Changing an antibody Fv against a DUF2442 protein

The starting design is an antibody Fv facing a DUF2442 domain-containing protein from Bacteroidota.

Starting design: VH: EVQLVESGGGLVQPGGSLRLSCAASGFTFMFSTFNWVRQAPGKGLEWVGEIWTKAYSYTTHYAESVKGRFTISRDDSKNSLYLQMNSLKTEDTAVYYCARMPVLPGNNNNEDLTKDPWGQGTTVTVSS VL: DIVMTQTPLSLSVTPGQPASISCKSSQSVINSIGDNALNWVLQKPGQSPQRLIYEASNRDSGVPDRFSGSGSGTDFTLKISRVEAEDVGVYYCMQLLSPKTFGQGTKLEIK

Target: MNPRVSFVKYKPHHKLIVTFNNNEIKEFDLCKYLDYPVYEPLKDEAFCSKVTVKNGIVQWDDVIDIDPDIVYIESTPVLTHPFHV

Predicted complex (target, then binder):
Amino acid sequence: MNPRVSFVKYKPHHKLIVTFNNNEIKEFDLCKYLDYPVYEPLKDEAFCSKVTVKNGIVQWDDVIDIDPDIVYIESTPVLTHPFHV
Amino acid sequence: EVQLVESGGGLVQPGGSLRLSCAASGFTFMFSTFNWVRQAPGKGLEWVGEIWTKAYSYTTHYAESVKGRFTISRDDSKNSLYLQMNSLKTEDTAVYYCARMPVLPGNNNNEDLTKDPWGQGTTVTVSS
Amino acid sequence: DIVMTQTPLSLSVTPGQPASISCKSSQSVINSIGDNALNWVLQKPGQSPQRLIYEASNRDSGVPDRFSGSGSGTDFTLKISRVEAEDVGVYYCMQLLSPKTFGQGTKLEIK
């Protein structure tokens, strides 16, 4: 079973910074999903920025969410620890 | 509910050793980076060191003033953080706090990672 | 090490009046994901430190909205719009890049 999301933070230009329950920190790019009808509301960055996590699943409301396996598999690792100088 | 509690402070002679503990509860310990911070009597806050998570191989960093003398460790199975202090000097006299400082603070999950709890502190006195 | 410089080091404020504290870093405190790694911490008399502001401008849960943080990179400000008696204590800025460092602290007192 792939790790599940424990924390999500919106970054400008439809990026998500995600921490998984195995302590990995990754970046997920929403851009390729914005052309799907179900994700069209996410084009509005104000709405998109209200992203949250519920039970390991990245979501914006009860209708719009992302498959948690897709989030893990398609996210790219943050190349350095965020606080390393 | 989210809580850190330090213990192990006391009086010790210069050149001596002391081990501090920090017990954590109310959050997922293994996901958090932890820090030791000290405050000498009548002085400001001074960062002592940190320990990262297992995903970062438990990497540690230390302030120059304690490097080589202090060692931070953690036991994720016991929700516990430790500070081993060796070759103690009178300038190490302080209240020692443990603190969680999240890598990605935010209020976007089932845990409240916006909280940055500090313990109540434990006093170390290094005196002849 | 990144040096954090606070000004002023002491403030005496009449209740209801604003207060402003400056924090300047010797180099940028922007982390590898583009956030300001800058917290404001309050230590009230006889108490443990507590975080007020994270990432330069975000209030912690339960922090009154009369507290606001601003700034980016190397120059940061904490403002209290109307100081109350409960706000007394020492305010520290802290940068979270490794190694972490604190400012000297700013003591806030009521006139």
């Amino acid at each position: 079973m792939n790790p599940r999301v424990s924390f999500v933070k919106y970054k400008p230009h439809h990026k998500l910074i995600v921490t998984f329950n195995n302590n990995e920190i990754k970046e997920f790019d929403l851009c390729k999903y914005l052309d799907y009808p179900v994700y069209e509301p996410l084009k509005d960055e104000a709405f998109c920025s209200k992203v949250t996590v519920k039970n390991g699943i990245v979501q914006w409301d009860d209708v719009i969410d992302i498959d948690p396996d897709i989030v893990y598999i398609e996210s790219t690792p943050v190349l350095t620890h965020p606080f390393h100088v | 509910e989210v809580q850190l509690v330090e213990s192990g402070g006391g009086l010790v002679q210069p050149g001596g050793s002391l081990r501090l503990s920090c017990a954590a509860s109310g959050f997922t310990f293994m996901f958090s980076t932890f820090n030791w911070v000290r405050q000498a009597p009548g002085k400001g806050l001074e960062w002592v060191g940190e320990i990262w998570t297992k995903a970062y191989s438990y990497t540690t960093h230390y302030a120059e003033s304690v490097k080589g003398r202090f060692t931070i460790s953690r036991d994720d199975s016991k929700n516990s953080l430790y500070l081993q202090m060796n070759s103690l000097k009178t300038e190490d006299t302080a209240v020692y706090y443990c603190a969680r400082m999240p890598v990605l603070p935010g209020n976007n999950n089932n845990e409240d990672l916006t909280k940055d709890p500090w313990g109540q502190g434990t006093t170390v006195t290094v005196s002849s | 090490d990144i040096v954090m410089t606070q000004t002023p080091l002491s403030l005496s404020v009449t209740p209801g009046q604003p207060a402003s504290i400056s924090c300047k870093s010797s180099q940028s405190v922007i982390n590898s994901i583009g956030d300001n790694a800058l917290n404001w911490v309050l230590q009230k008399p006889g108490q443990s430190p507590q975080r007020l502001i994270y990432e330069a401008s975000n209030r912690d849960s339960g922090v009154p909205d009369r507290f606001s943080g601003s700034g980016s990179g190397t120059d940061f400000t904490l403002k209290i719009s109307r100081v109350e008696a409960e706000d007394v204590g020492v305010y520290y800025c802290m940068q979270l890049l490794s190694p972490k460092t604190f400012g000297q602290g700013t003591k806030l007192e009521i006139k």

All structures and outcomes here are computed predictions, untested by experiment. Numbering runs sequentially along each chain.

Heavy-chain CDR-H1 and CDR-H2 meet target Asn23, while CDR-H3 covers target Phe7, Ile17 and Ile25. Light-chain Asp35 forms salt bridges with target Lys9 and Lys11, and light-chain Glu55 also pairs with Lys9. Both chains touch the target's tail around Phe83. Each mutant is built from and compared with the reference, the best design so far.

1. Introduced into the reference, heavy-chain Asn108Ser and Asn110Ser produce a predicted loss in binding. Asn108 rests on target Phe7 beforehand, while Asn110 only grazes the strand around target Lys54. Serine may be too short here, but the mutant has no reliable pose to inspect.

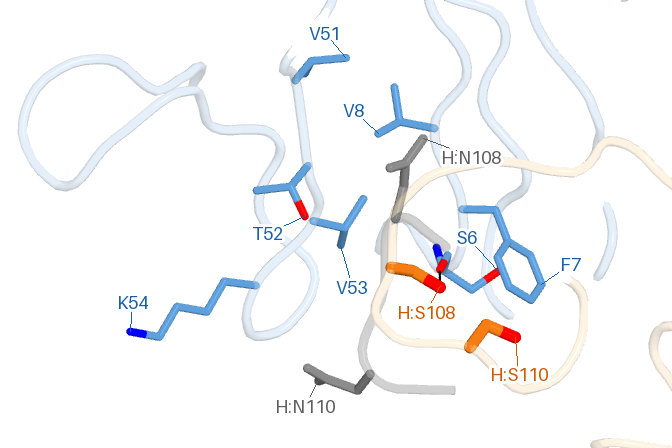
Heavy-chain Asn108Ser and Asn110Ser near target Phe7 and Lys54, with old side chains gray, new ones orange and target residues blue. Only one of the repeated predictions is pictured each time, with dashes for its possible hydrogen bonds; the discussion ignores those that don't recur across predictions.

2. Heavy-chain Phe31His with Thr53Ser is a computed loss for binding. Both original residues touch target Asn23, and Phe31 also meets target Asn21. The mutant cannot be placed with confidence; a more polar ring and a missing methyl group may loosen this packing.

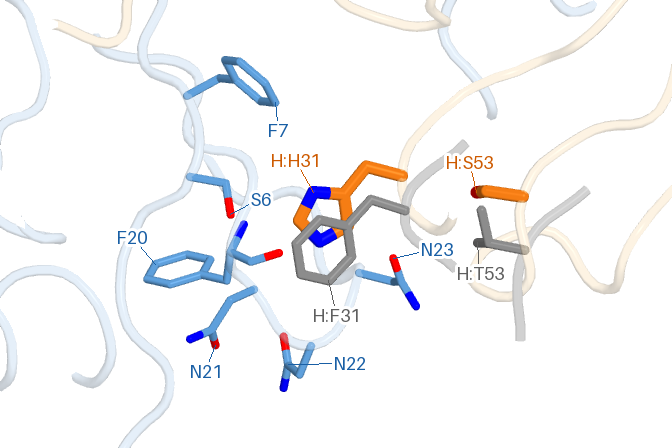
Heavy-chain Phe31His and Thr53Ser near target Asn21 and Asn23.

3. With heavy-chain Asn110Tyr and light-chain Asp35Trp in place, the binder is predicted to underperform the reference. Its pose is uncertain. Tryptophan cannot replace Asp35's salt bridges to target Lys9 and Lys11, a likely cost, though the bulky tyrosine may also interfere.

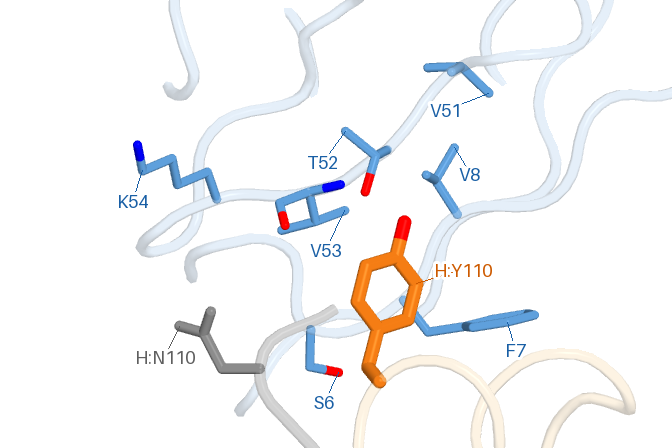
Heavy-chain Asn110Tyr near target Val53 and Lys54.

4. The modelled effect of light-chain Asn31Leu and Ser32Tyr on binding is detrimental. Both original residues lie against target Pro82, and Ser32 hydrogen-bonds to the backbone of target His81 and Pro82. No dependable pose emerges, perhaps because the new side chains crowd this close approach.

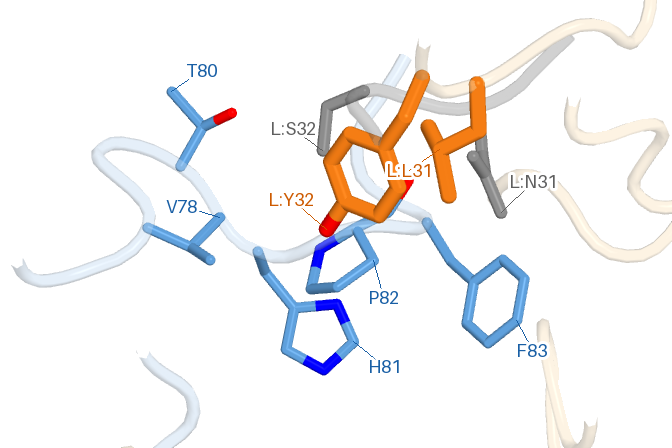
Light-chain Asn31Leu and Ser32Tyr near target His81 and Pro82.

5. If heavy-chain Asn109Glu and Leu113Glu go ahead, the reference is expected to be roughly matched as a binder. Where Asn109 skims the surface, Glu109 lies along target Thr52 to Lys54 and makes backbone hydrogen bonds. Position 113 still touches target Phe7. Contacts lost at target His81 may offset the additions, and neither change is kept.

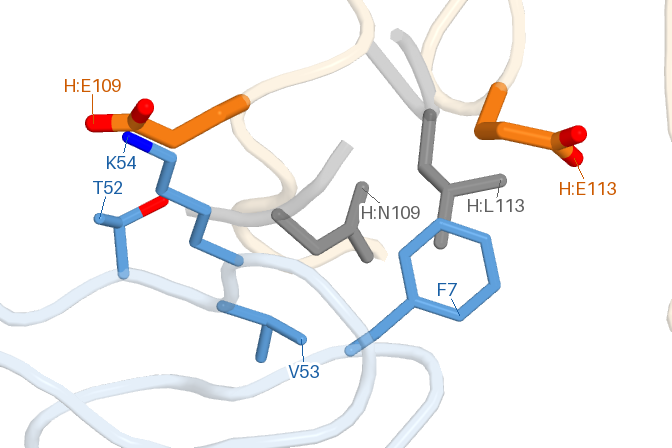
Heavy-chain Asn109Glu and Leu113Glu near target Phe7 and Thr52 to Lys54.

6. Introduced into the reference, heavy-chain Asn109Glu and light-chain Asn31Asp produce a predicted gain in binding. Glu109 again makes backbone hydrogen bonds to target Thr52 and Val53 and meets target Lys54, whose positive charge may suit it. Asp31 keeps target Pro82 and adds Phe83. Neither change is tested alone, and both enter the reference.

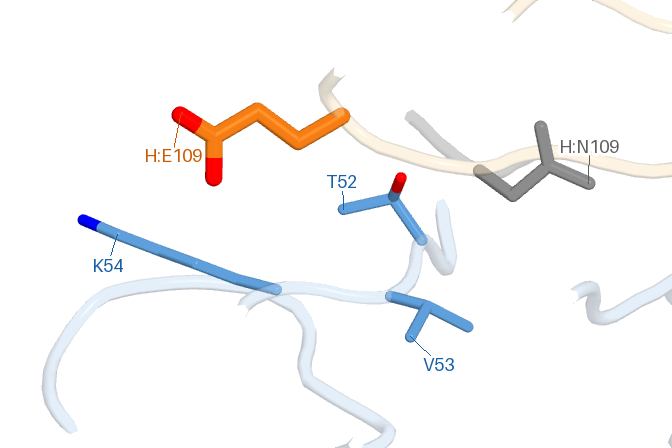
Heavy-chain Asn109Glu near target Thr52, Val53 and Lys54.

7. Heavy-chain Leu104Ile with Thr114Lys is a large computed gain for binding. Position 104 keeps target Ile25 and trades Ile17 and Pro82 for Lys9 and Phe83. Position 114, previously without a steady partner, brushes target Phe7. Isoleucine branches nearer the backbone and may fit this surface better, though the credit cannot be divided. Both changes carry forward.

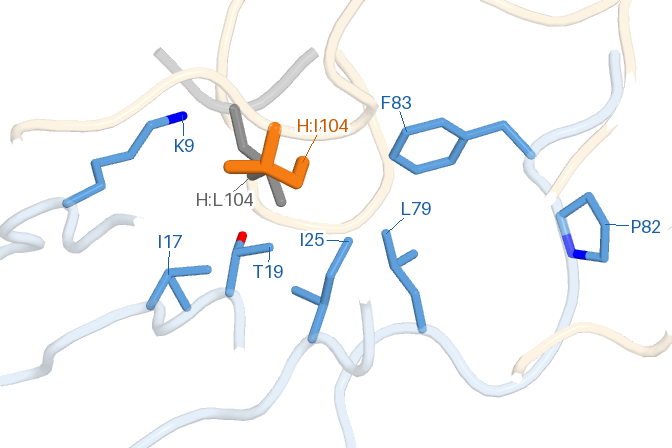
Heavy-chain Leu104Ile near target Lys9, Ile25 and Phe83.

8. With heavy-chain Pro102Glu and Ile104Leu in place, the binder is predicted to fall short of the reference. Pro102 has no steady contact, and glutamate there only grazes target Phe83. Leu104 exchanges target Ile25 and Phe83 for Pro82, suggesting poorer hydrophobic packing.

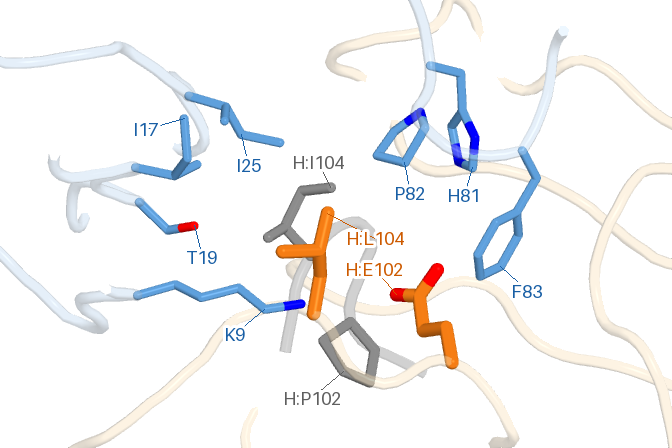
Heavy-chain Pro102Glu and Ile104Leu near target Ile25, Pro82 and Phe83.

9. The modelled effect of heavy-chain Ile104Leu and Gly106Arg on binding is strongly detrimental. Gly106 lightly touches target Phe7 and Val8, where arginine may crowd the strand or restrict the loop's turn. Without a reliable pose, this remains conjecture, and the leucine may contribute.

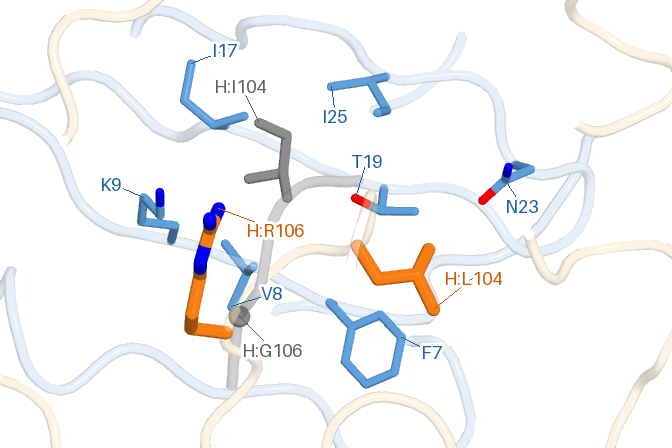
Heavy-chain Ile104Leu and Gly106Arg near target Phe7, Val8 and Ile25.

10. If light-chain Ile33Leu and Leu97Phe go ahead, the reference is expected to remain the better binder. Position 33 keeps target Lys11 and Ile17, and position 97 keeps target Phe83. However, heavy-chain Ile104 leaves Phe83 and light-chain Asp35 loses its packing against Lys11, so the new shapes may disturb contacts elsewhere.

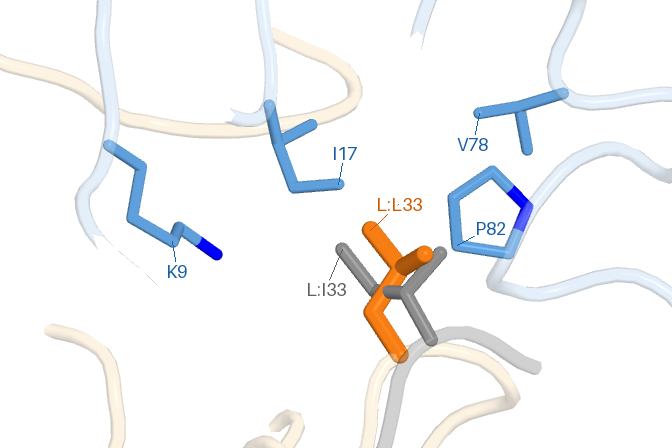
Light-chain Ile33Leu near target Lys9 and Ile17.

11. Introduced into the reference, heavy-chain Ile104Phe and light-chain Ser32Val produce a predicted loss in binding. Phe104 keeps target Ile25 but swaps Lys9 and Phe83 for Val85, while position 32 moves from target Phe83 to His84. The larger ring may displace the tail, but its effect is not isolated.

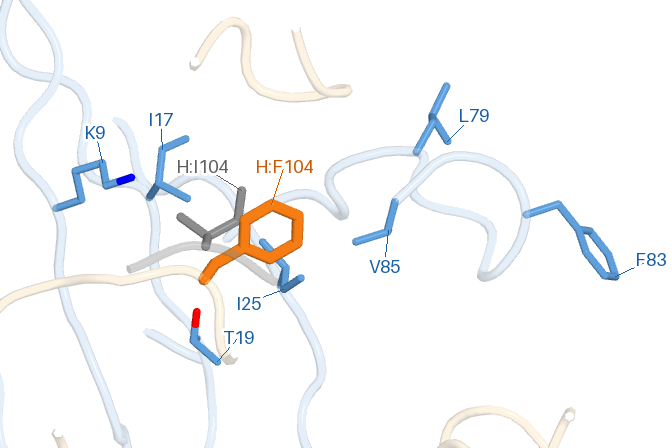
Heavy-chain Ile104Phe near target Ile25, Phe83 and Val85.

12. Heavy-chain Ile104Leu with Glu109Val is a large computed loss for binding. In the reference, Glu109 holds the target strand from Thr52 to Lys54. The mutant has no trustworthy pose; removing a negative charge beside that lysine may compound a poorer fit at 104.

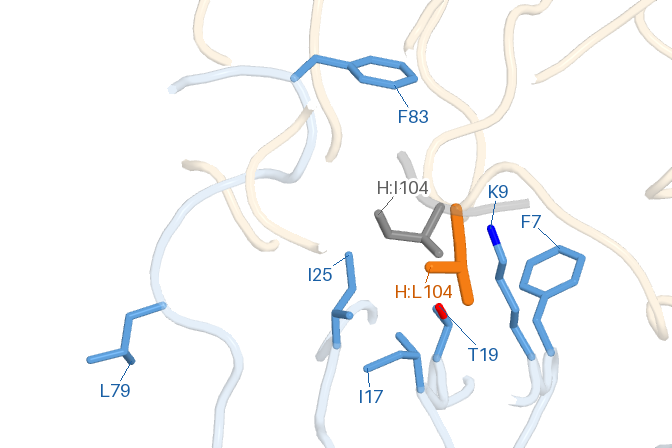
Heavy-chain Ile104Leu near target Lys9, Ile17 and Ile25.

13. With heavy-chain Trp52Arg and light-chain Ile33Gln in place, the binder is predicted to fall far below the reference. Trp52 normally rests on target Pro82, and Ile33 on target Ile17. Polar replacements probably suit these nonpolar partners poorly, although the mutant's placement is unresolved.

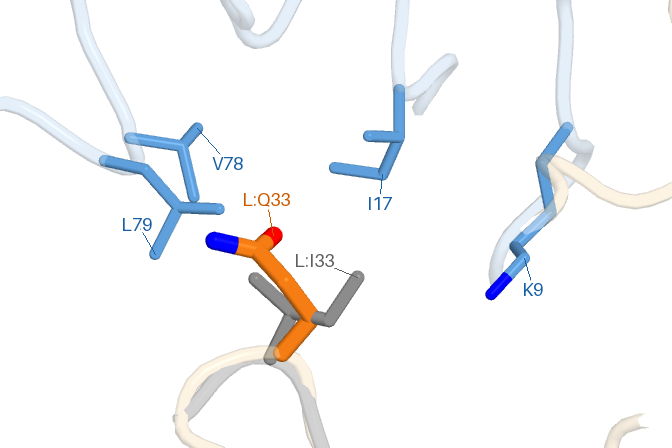
Light-chain Ile33Gln near target Lys9 and Ile17.

14. The modelled effect of heavy-chain Pro102Ile and light-chain Ser32Val on binding is favorable. Unlike the proline, Ile102 settles against target Phe7, while position 32 shifts from target Phe83 to Leu79 and Thr80. This nonpolar packing may outweigh losses elsewhere, including heavy-chain Ile104's contact with Phe83. Ser32Val also appears in mutant 11, so any benefit may depend on its partner. Both changes join the reference.

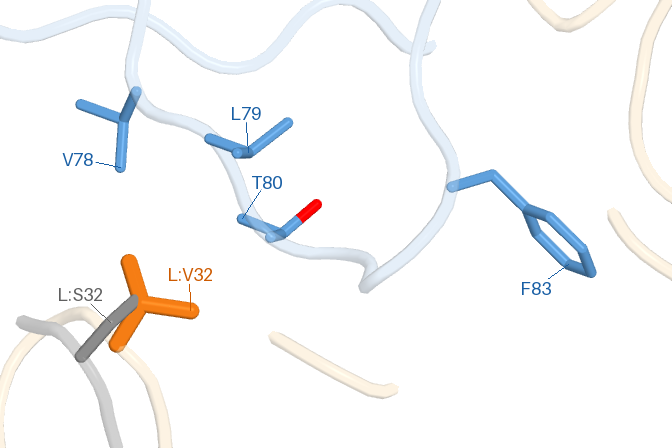
Light-chain Ser32Val near target Leu79, Thr80 and Phe83.

15. If heavy-chain Ile102Glu and light-chain Val29Leu go ahead, the reference is expected to be much the better binder. No convincing pose results. Glutamate replaces a hydrophobic partner of target Phe7 with a charge, a plausible cause. Val29 has no steady target contact, but changing it could reshape its loop.

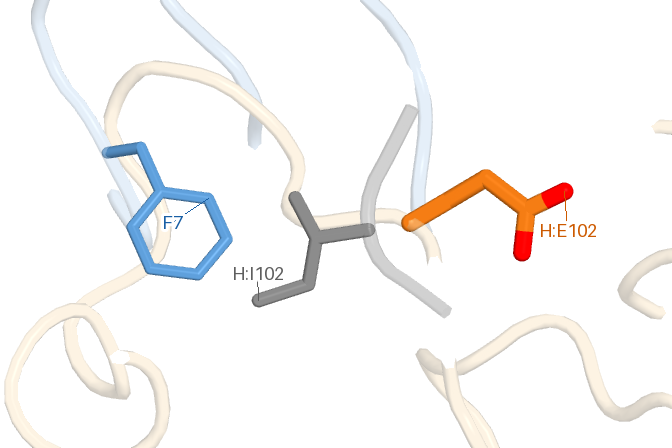
Heavy-chain Ile102Glu near target Phe7.

16. Introduced into the reference, heavy-chain Ile104Leu and Lys114Val produce a large predicted loss in binding. Position 104 keeps target Ile25 and adds Pro82, and position 114 stays on target Phe7. Other contacts are both gained and lost, leaving the size of the drop unexplained.

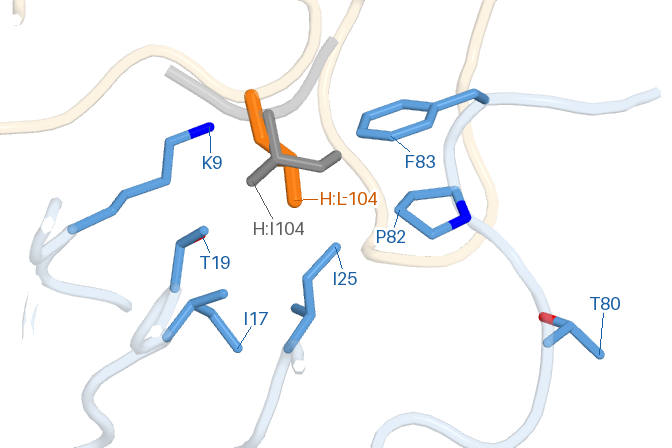
Heavy-chain Ile104Leu near target Ile25 and Pro82.

The best design is mutant 14, which has a confidently modelled interface and is predicted to bind far better than the start. It carries heavy-chain Pro102Ile, Leu104Ile, Asn109Glu and Thr114Lys, with light-chain Asn31Asp and Ser32Val.

Final design: VH: EVQLVESGGGLVQPGGSLRLSCAASGFTFMFSTFNWVRQAPGKGLEWVGEIWTKAYSYTTHYAESVKGRFTISRDDSKNSLYLQMNSLKTEDTAVYYCARMIVIPGNNENEDLKKDPWGQGTTVTVSS VL: DIVMTQTPLSLSVTPGQPASISCKSSQSVIDVIGDNALNWVLQKPGQSPQRLIYEASNRDSGVPDRFSGSGSGTDFTLKISRVEAEDVGVYYCMQLLSPKTFGQGTKLEIK

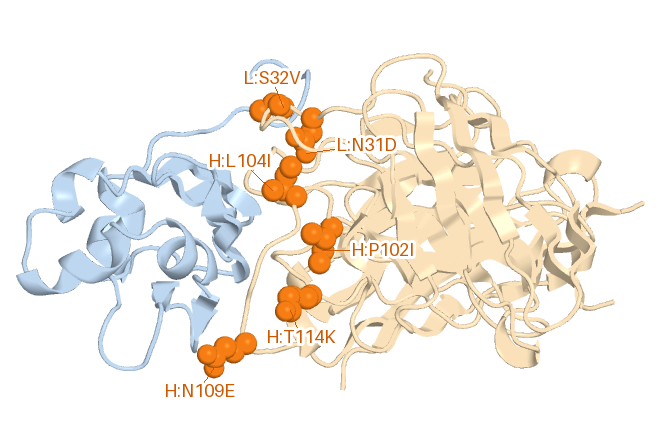
The final complex, with the target pale blue, the binder pale orange and side chains that differ from the start as orange spheres.

Against this target, the predictions favor branched hydrophobic side chains on the nonpolar patches: heavy-chain Ile102 on target Phe7, heavy-chain Ile104 on target Ile25, light-chain Ile33 on target Ile17 and light-chain Val32 on target Leu79. They favor acids beside the lysines, with light-chain Asp35 and Glu55 at the target's Lys9 and Lys11 patch and heavy-chain Glu109 at target Lys54. The favored design also hydrogen-bonds heavy-chain residues 107 to 109 to the target backbone, sets heavy-chain Lys114 against target Phe7, and keeps heavy-chain Phe31, Thr53 and Tyr56 around target Asn21 to Asn23.

The predictions disfavor leucine or phenylalanine at heavy-chain 104, glutamate at heavy-chain 102, bulky residues at heavy-chain 106 or light-chain 32 and 35, and polar replacements for heavy-chain Trp52 or light-chain Ile33. Because the changes all come in pairs, each single-position preference remains an inference.